# Designing a minibinder against a SocA-like Panacea domain

The target was the antitoxin SocA-like Panacea domain-containing protein.

Target sequence: MYDARHIANWFVNRARQDGRQLTIMQLLKLVYISHGWHLEMQNSPLVINKIEAWKFGPVIPDVYNSFRPQGVVVGAPLPLNAPPLSPRDVHLLEQIYKNYGTMSAQQLSDLTHEPGGPWDQATRTWGYFAPIPNNLILGHYQEKRRRAAA

Starting binder sequence: MRDRDDDFFRRLEDGTLTEEEERAFKADPGKTAKYYRASAERRREIARIPLEMEDENGRRVRVFA

Predicted structure:
Amino acid sequence: MYDARHIANWFVNRARQDGRQLTIMQLLKLVYISHGWHLEMQNSPLVINKIEAWKFGPVIPDVYNSFRPQGVVVGAPLPLNAPPLSPRDVHLLEQIYKNYGTMSAQQLSDLTHEPGGPWDQATRTWGYFAPIPNNLILGHYQEKRRRAAA
Amino acid sequence: MRDRDDDFFRRLEDGTLTEEEERAFKADPGKTAKYYRASAERRREIARIPLEMEDENGRRVRVFA
């Protein structure tokens, strides 16, 4: 498991390689989606941090609060001392960036805000700002693979 | 030129509305209803986007976004 800010730094740097800057909302959703696929593929959490059900979707508050001083567009990584990502995890993040990194913040919000999904279940059960449990996220991403195989 | 509602909905989803603006949105049932209809349409479109990924064994698999 990693500090989610270290995962966020990877995406910021990866976008810089393409001459791009992400919005803070794109960044938040890419980290969340990476965690979801890591749960599904590796049966373990990617990030150590809490994921909360904010009014407009899942948010990792540690990432949001650390990057918000840069404004809506986030272009600089945080100064962190963190162990390197494993090659397997970098491969997953590269796939996430390739598949989701060109989607708008609105499209990414729609993917993570879906009725019946983890955000919806958590808000209905425990209210806004509640933690979103990993088991709800795992089940949702398992369904994304199953539905496509049908 | 972008529709004022479309820009407002983008800022709502991006989390860039002020607290006052968010409160005004909740107090306007017409704008709230328009937002949820547009959101449902977007969700249906996105739920059908096929992606190719590699699974835990390096095999290519198809998933929905």

All structures, and all judgments of whether a change strengthened, weakened or preserved binding, were computed rather than measured.

1. The replacement L51F, in the binder's first strand, was predicted to bind better than the starting design. Leu51 had rested against the target's Asn99 and Tyr100, and Phe51 kept those neighbours while also reaching Met103. The larger nonpolar ring probably covered this patch more fully. Farther away, binder Thr16, Phe25 and Lys26 gained contacts with target Val72, Phe56 and Lys55, respectively. This candidate became the reference, the best design so far and the basis for further replacements.

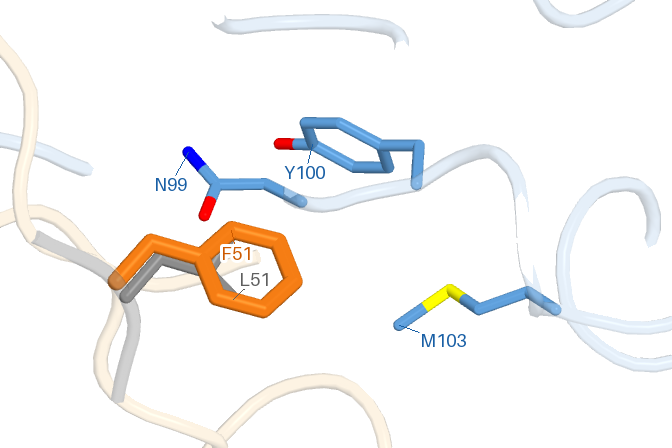
L51F beside target Asn99, Tyr100 and Met103, with the old side chain in gray, the new one in orange and target residues in blue. Only one of the repeated predictions is pictured each time, with dashes for its possible hydrogen bonds; the text follows the consensus of the predictions, so the two can differ.

2. Combining the reversal F51L with A65T, at the binder's C-terminus, gave worse predicted binding than the reference. Leu51 again fell short of target Met103, whereas Thr65, like alanine, touched target Leu111 and made a backbone hydrogen bond to Lys144. Losing the ring was the likelier cause, although the replacements were not separated. Phe51 stayed.

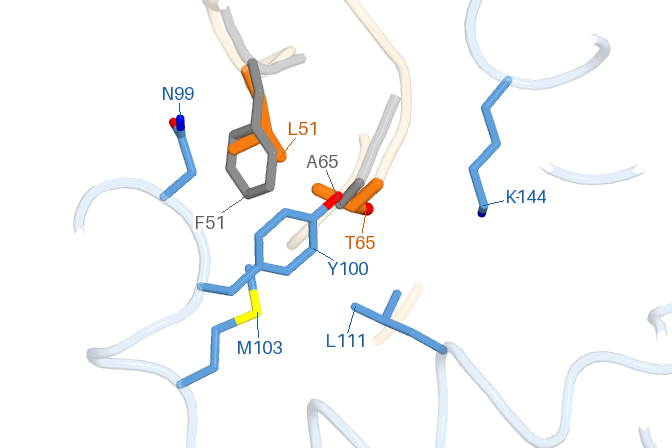
F51L and A65T with target Asn99, Tyr100, Met103, Leu111 and Lys144.

3. The candidate carrying R42G, in the third helix, was predicted to bind worse. Arg42 had lain against target Gln106 and formed a salt bridge with Asp110. Glycine held no lasting contact, the binder shifted, and its Glu13, Thr16 and Phe25 lost packing against the target. Removing the charge pair plausibly mattered, though glycine can also loosen a helix.

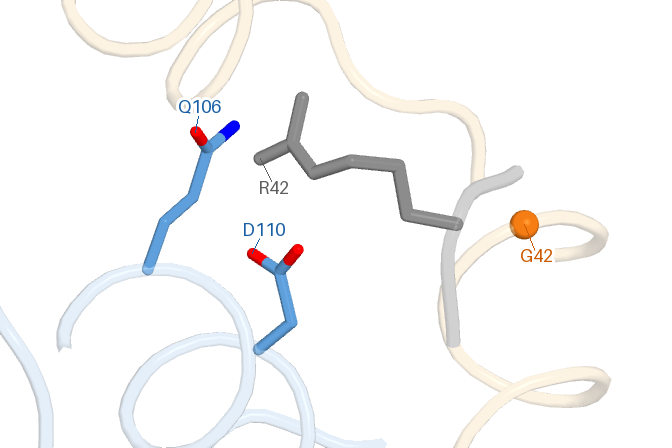
R42G with target Gln106 and Asp110.

4. With V63W in the second strand, predicted binding was worse. Val63 had sat against target Trp37 and Arg145; tryptophan kept Trp37 but exchanged Arg145 for Ala148. Next door, binder Phe64 lost its backbone hydrogen bond with target Lys144 and its contact with Arg147, while binder Glu56 came near the similarly charged target Glu40. The bulky indole seems to have displaced a strand that valine allowed to lie close.

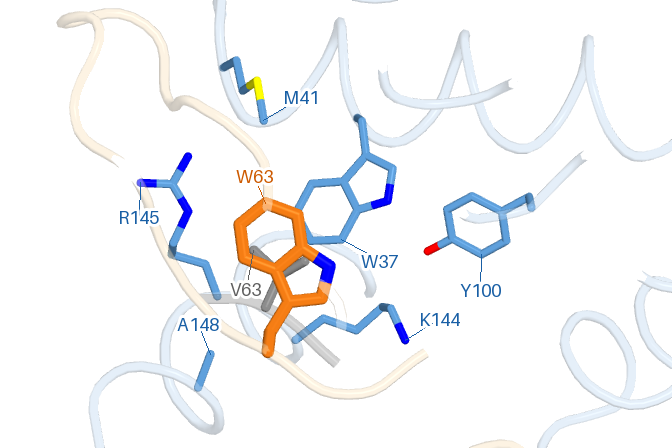
V63W among target Trp37, Met41, Tyr100, Lys144, Arg145 and Ala148.

5. Together, E13I in the first helix and T32E in the third produced a candidate predicted to bind better. Ile13 retained the glutamate's contacts with target Ala105 and Gln106 and traded Ser109 for Phe56, a natural partner for a hydrophobic side chain. Thr32 had only grazed target Lys55 and Phe56, but Glu32 formed a salt bridge with Lys55. Either gain could have outweighed binder Lys26 letting go of target Lys55 and Phe56. Both replacements joined Phe51 in the new reference.

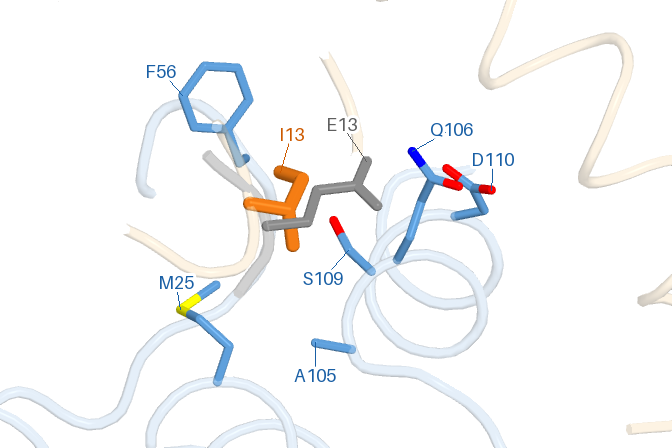
E13I with nearby target residues, including Met25, Phe56, Ala105, Gln106 and Ser109.

6. The pair Y35I and S39D, both in the third helix, was predicted to bind far worse. Tyr35 had leaned on target Phe56 and His113, and Ser39 had hydrogen-bonded to target Asp110 and His113. Neither new residue engaged the target consistently, and the binder moved. Isoleucine lacks the ring's reach, and aspartate would probably repel Asp110, but their shares of the damage could not be assigned.

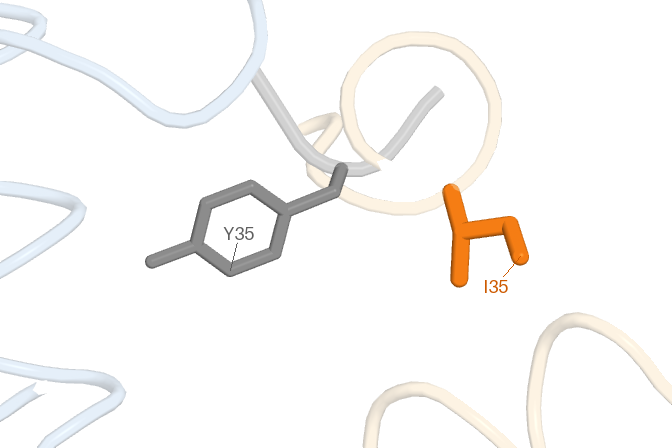
Y35I, with the old binder laid onto the new pose and no target residue near enough to draw.

7. Predicted binding was worse when R10Y, in the first helix, accompanied R42Y. Position 10 only brushed target Gln106 with either side chain. Tyr42 still touched target Asp110 but could not form a salt bridge, and the binder changed position, drawing its Ile13 and Phe25 off target Phe56. Alongside the glycine result, this suggested that position 42 needed charge more than mere bulk.

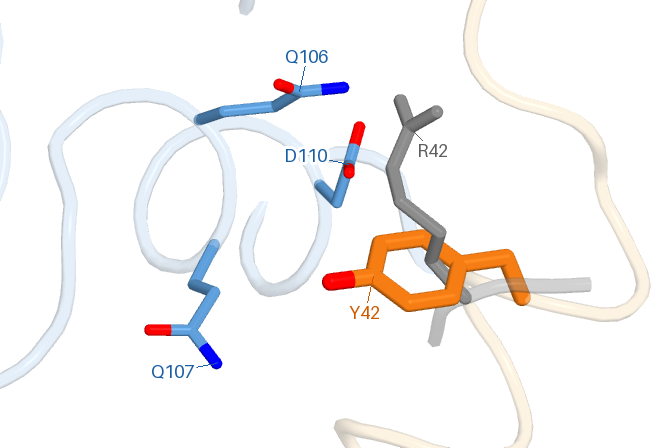
R42Y with target Gln106, Gln107 and Asp110.

8. A candidate joining S39D to the first-strand replacements F51D and D55Q was predicted to bind far worse. It could not be placed reliably on the target, so only the old contacts offered clues. The replacements would have put a negative charge beside target Asp110, removed the ring from the Tyr100 and Met103 patch, and ended binder Asp55's salt bridge with target Arg145. Any of these could have contributed.

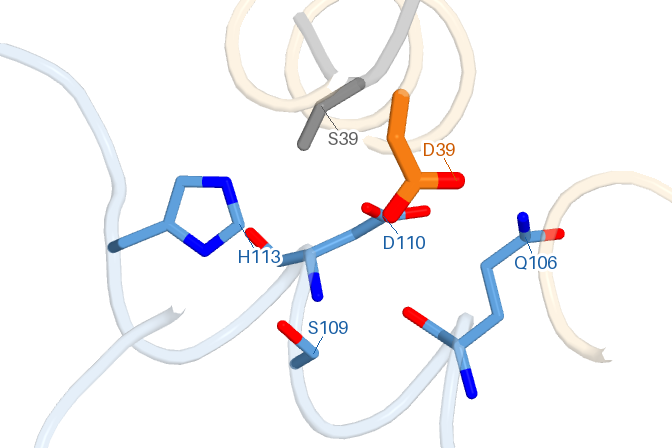
S39D laid onto the earlier design's pose, with target Gln106, Ser109, Asp110 and His113.

9. L12I in the first helix and R62Q in the second strand left predicted binding about the same. Leu12 had rested on target Phe56, whereas Ile12 only skimmed target Ile24 and Met25. Gln62 touched target Ala148 more lightly than arginine had. Other contacts were exchanged, with binder Val63 moving from target Arg145 to Ala148, which may have offset the losses. Neither replacement was kept.

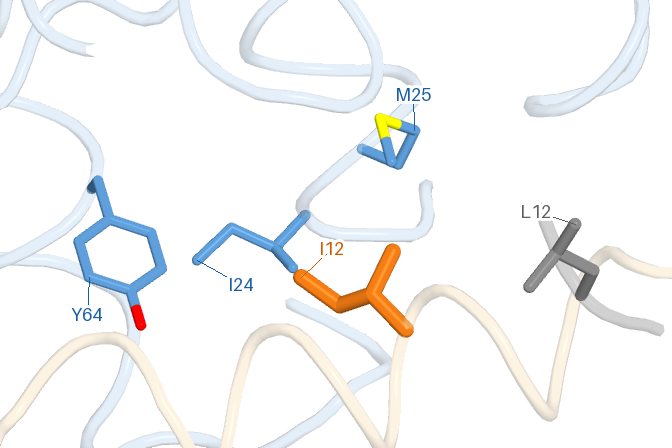
L12I with target Ile24, Met25 and Tyr64, the old binder laid onto the new pose.

10. K26F, in the second helix, was predicted to bind about as well as the reference. Lys26 had no stable partner on the target at this stage, while Phe26 settled against target Lys55 and Phe56. However, binder Tyr35 lost its contact with target His113, perhaps cancelling the gain. Added packing did not guarantee a better design, and the reference stood.

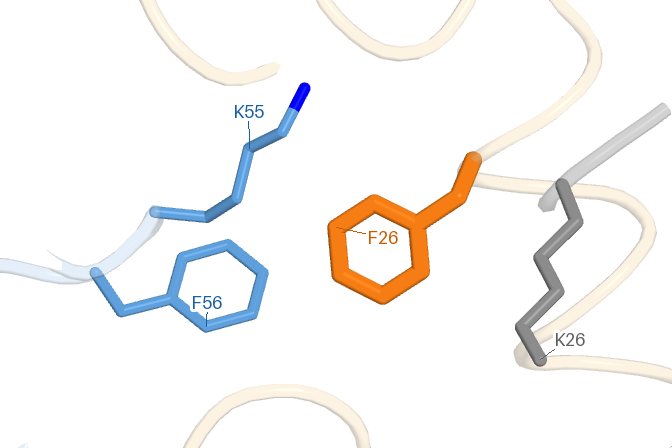
K26F with target Lys55 and Phe56.

11. The second-strand replacement F64V made predicted binding worse. Valine preserved the backbone hydrogen bond with target Lys144 and the contacts with Arg147 and Ala148, and even added packing against Lys144, so the local contacts did not explain the result. The smaller side chain may have supported the region less well, since binder Asp55 lost its salt bridge with target Arg145 and binder Arg62 left target Ala148.

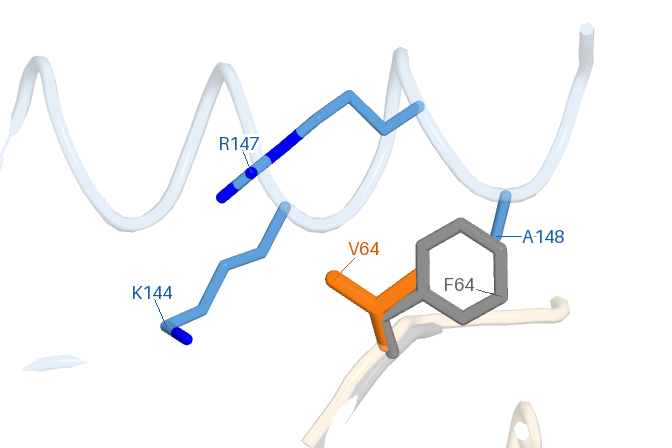
F64V with target Lys144, Arg147 and Ala148.

12. Adding a hydroxyl through F51Y gave a candidate predicted to bind worse. Tyr51 still met target Asn99 and Met103 but no longer Tyr100, and binder Asp55 and Val63 lost their contacts with target Arg145. The polar group may have been hard to accommodate, moving the ring and disturbing the strands. An aromatic side chain alone was apparently not enough.

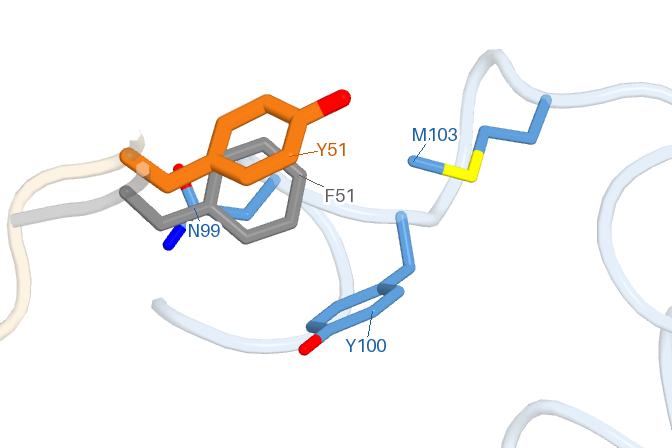
F51Y with target Asn99, Tyr100 and Met103.

13. S39A, R42V and A65T, made together, led to far worse predicted binding. No dependable bound arrangement emerged. Alanine lacked the hydroxyl with which Ser39 could bond to target Asp110 and His113, and valine lacked Arg42's charge, so the hold on Asp110 had probably gone. Thr65 also added bulk where Ala65 had met target Tyr100, Leu111 and Lys144, and its role remained unresolved.

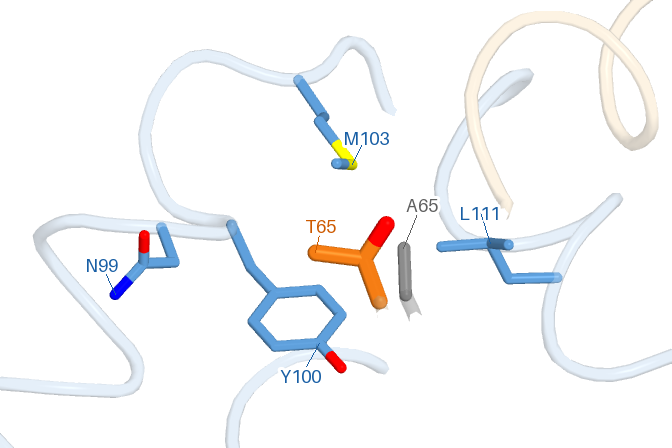
A65T with target Asn99, Tyr100, Met103 and Leu111.

14. The charge reversals R42E and E52K were jointly predicted to bind worse. In the first strand, Lys52 made a backbone hydrogen bond to target Asn99, which Glu52 had scarcely reached. Glu42, however, lost the arginine's contacts with target Gln106 and Asp110, plausibly through repulsion between the acids. The binder shifted, and its Glu32 parted from target Lys55. Arg42 was retained.

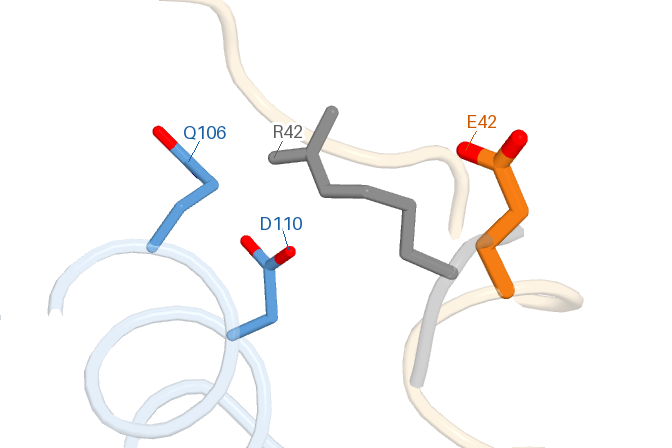
R42E with target Gln106 and Asp110.

15. The candidate with G15V and T16P, in the loop after the first helix, and R43G, in the third helix, was predicted to bind better. The loop moved from target Val72 to Tyr64, which Pro16 pressed against and Val15 lightly touched. Gly43 gave up most of the arginine's packing against target Asp110, Glu114 and Pro115. Meanwhile, binder Tyr35 gained a hydrogen bond to target Gln106, and binder Tyr36 and Ala40 met target Lys55 and Pro115, respectively. Proline may have stiffened the loop, or removing the long arginine may have let the helix settle, but no replacement was tested alone. All three entered the reference.

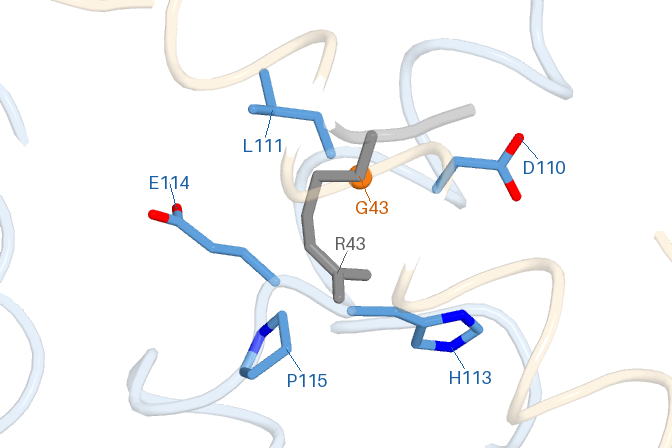
R43G with target Asp110, Leu111, His113, Glu114 and Pro115.

16. With E54A in the first strand and E56R in the following loop, the binder was predicted to bind far worse. Glu54 had hydrogen-bonded to target His91 and Gln95, and Glu56 had touched target Met41 and paired with Arg145. Ala54 and Arg56 instead made backbone hydrogen bonds to target Gln42 and Met41, respectively. The binder repositioned, losing even the distant contacts of its Glu32 and Tyr35 with target Lys55 and Phe56. Repulsion from Arg145 and loss of the His91 bond were both plausible causes.

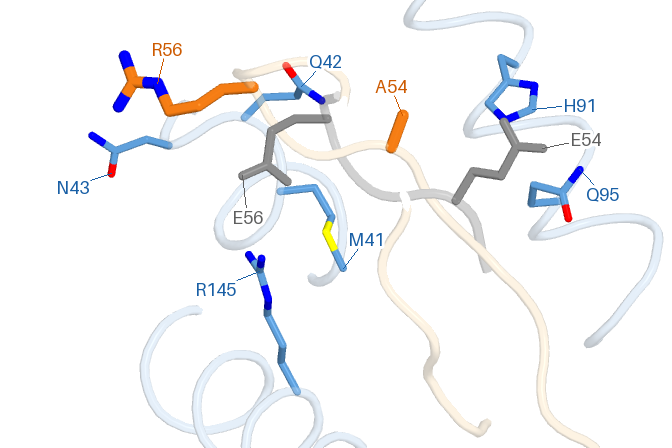
E54A and E56R with target Met41, Gln42, Asn43, His91, Gln95 and Arg145.

The best design overall was candidate 15, carrying E13I, G15V, T16P, T32E, R43G and L51F. It was predicted to bind far better than the starting design, and its interface was modelled with confidence.

Final binder sequence: MRDRDDDFFRRLIDVPLTEEEERAFKADPGKEAKYYRASAERGREIARIPFEMEDENGRRVRVFA

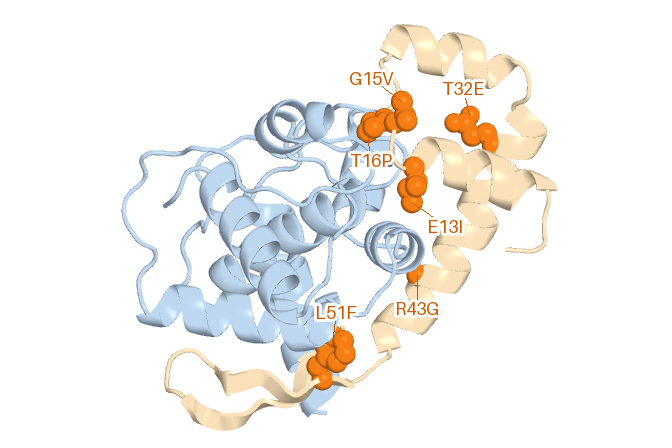
The whole final complex, with the target in pale blue, the binder in pale orange and side chains that differ from the start as orange spheres.

The predictions favored a binder that matched the target's charges. In the third helix, this meant arginine at 42 and a small hydrogen-bonding serine at 39, both facing target Asp110. Acidic residues at binder positions 55 and 56 faced target Arg145, glutamate at 32 paired with target Lys55, and glutamate at 54 bonded to target His91. Of these positions, only 42 was changed alone, so the other preferences were less certain.

For packing, the predictions favored phenylalanine at 51 against target Tyr100 and Met103, compact valine at 63 against target Trp37, and phenylalanine at 64 beside target Arg147 and Ala148. Combined replacements also supported Ile13 and Tyr35 around target Phe56, and Val15 and Pro16 near target Tyr64 together with Gly43. The changes to avoid, by these predictions, were removing the positive charge at 42, placing an acid at 39 or a base at 56, making 51 smaller or polar, putting a bulky ring at 63, and shrinking 64.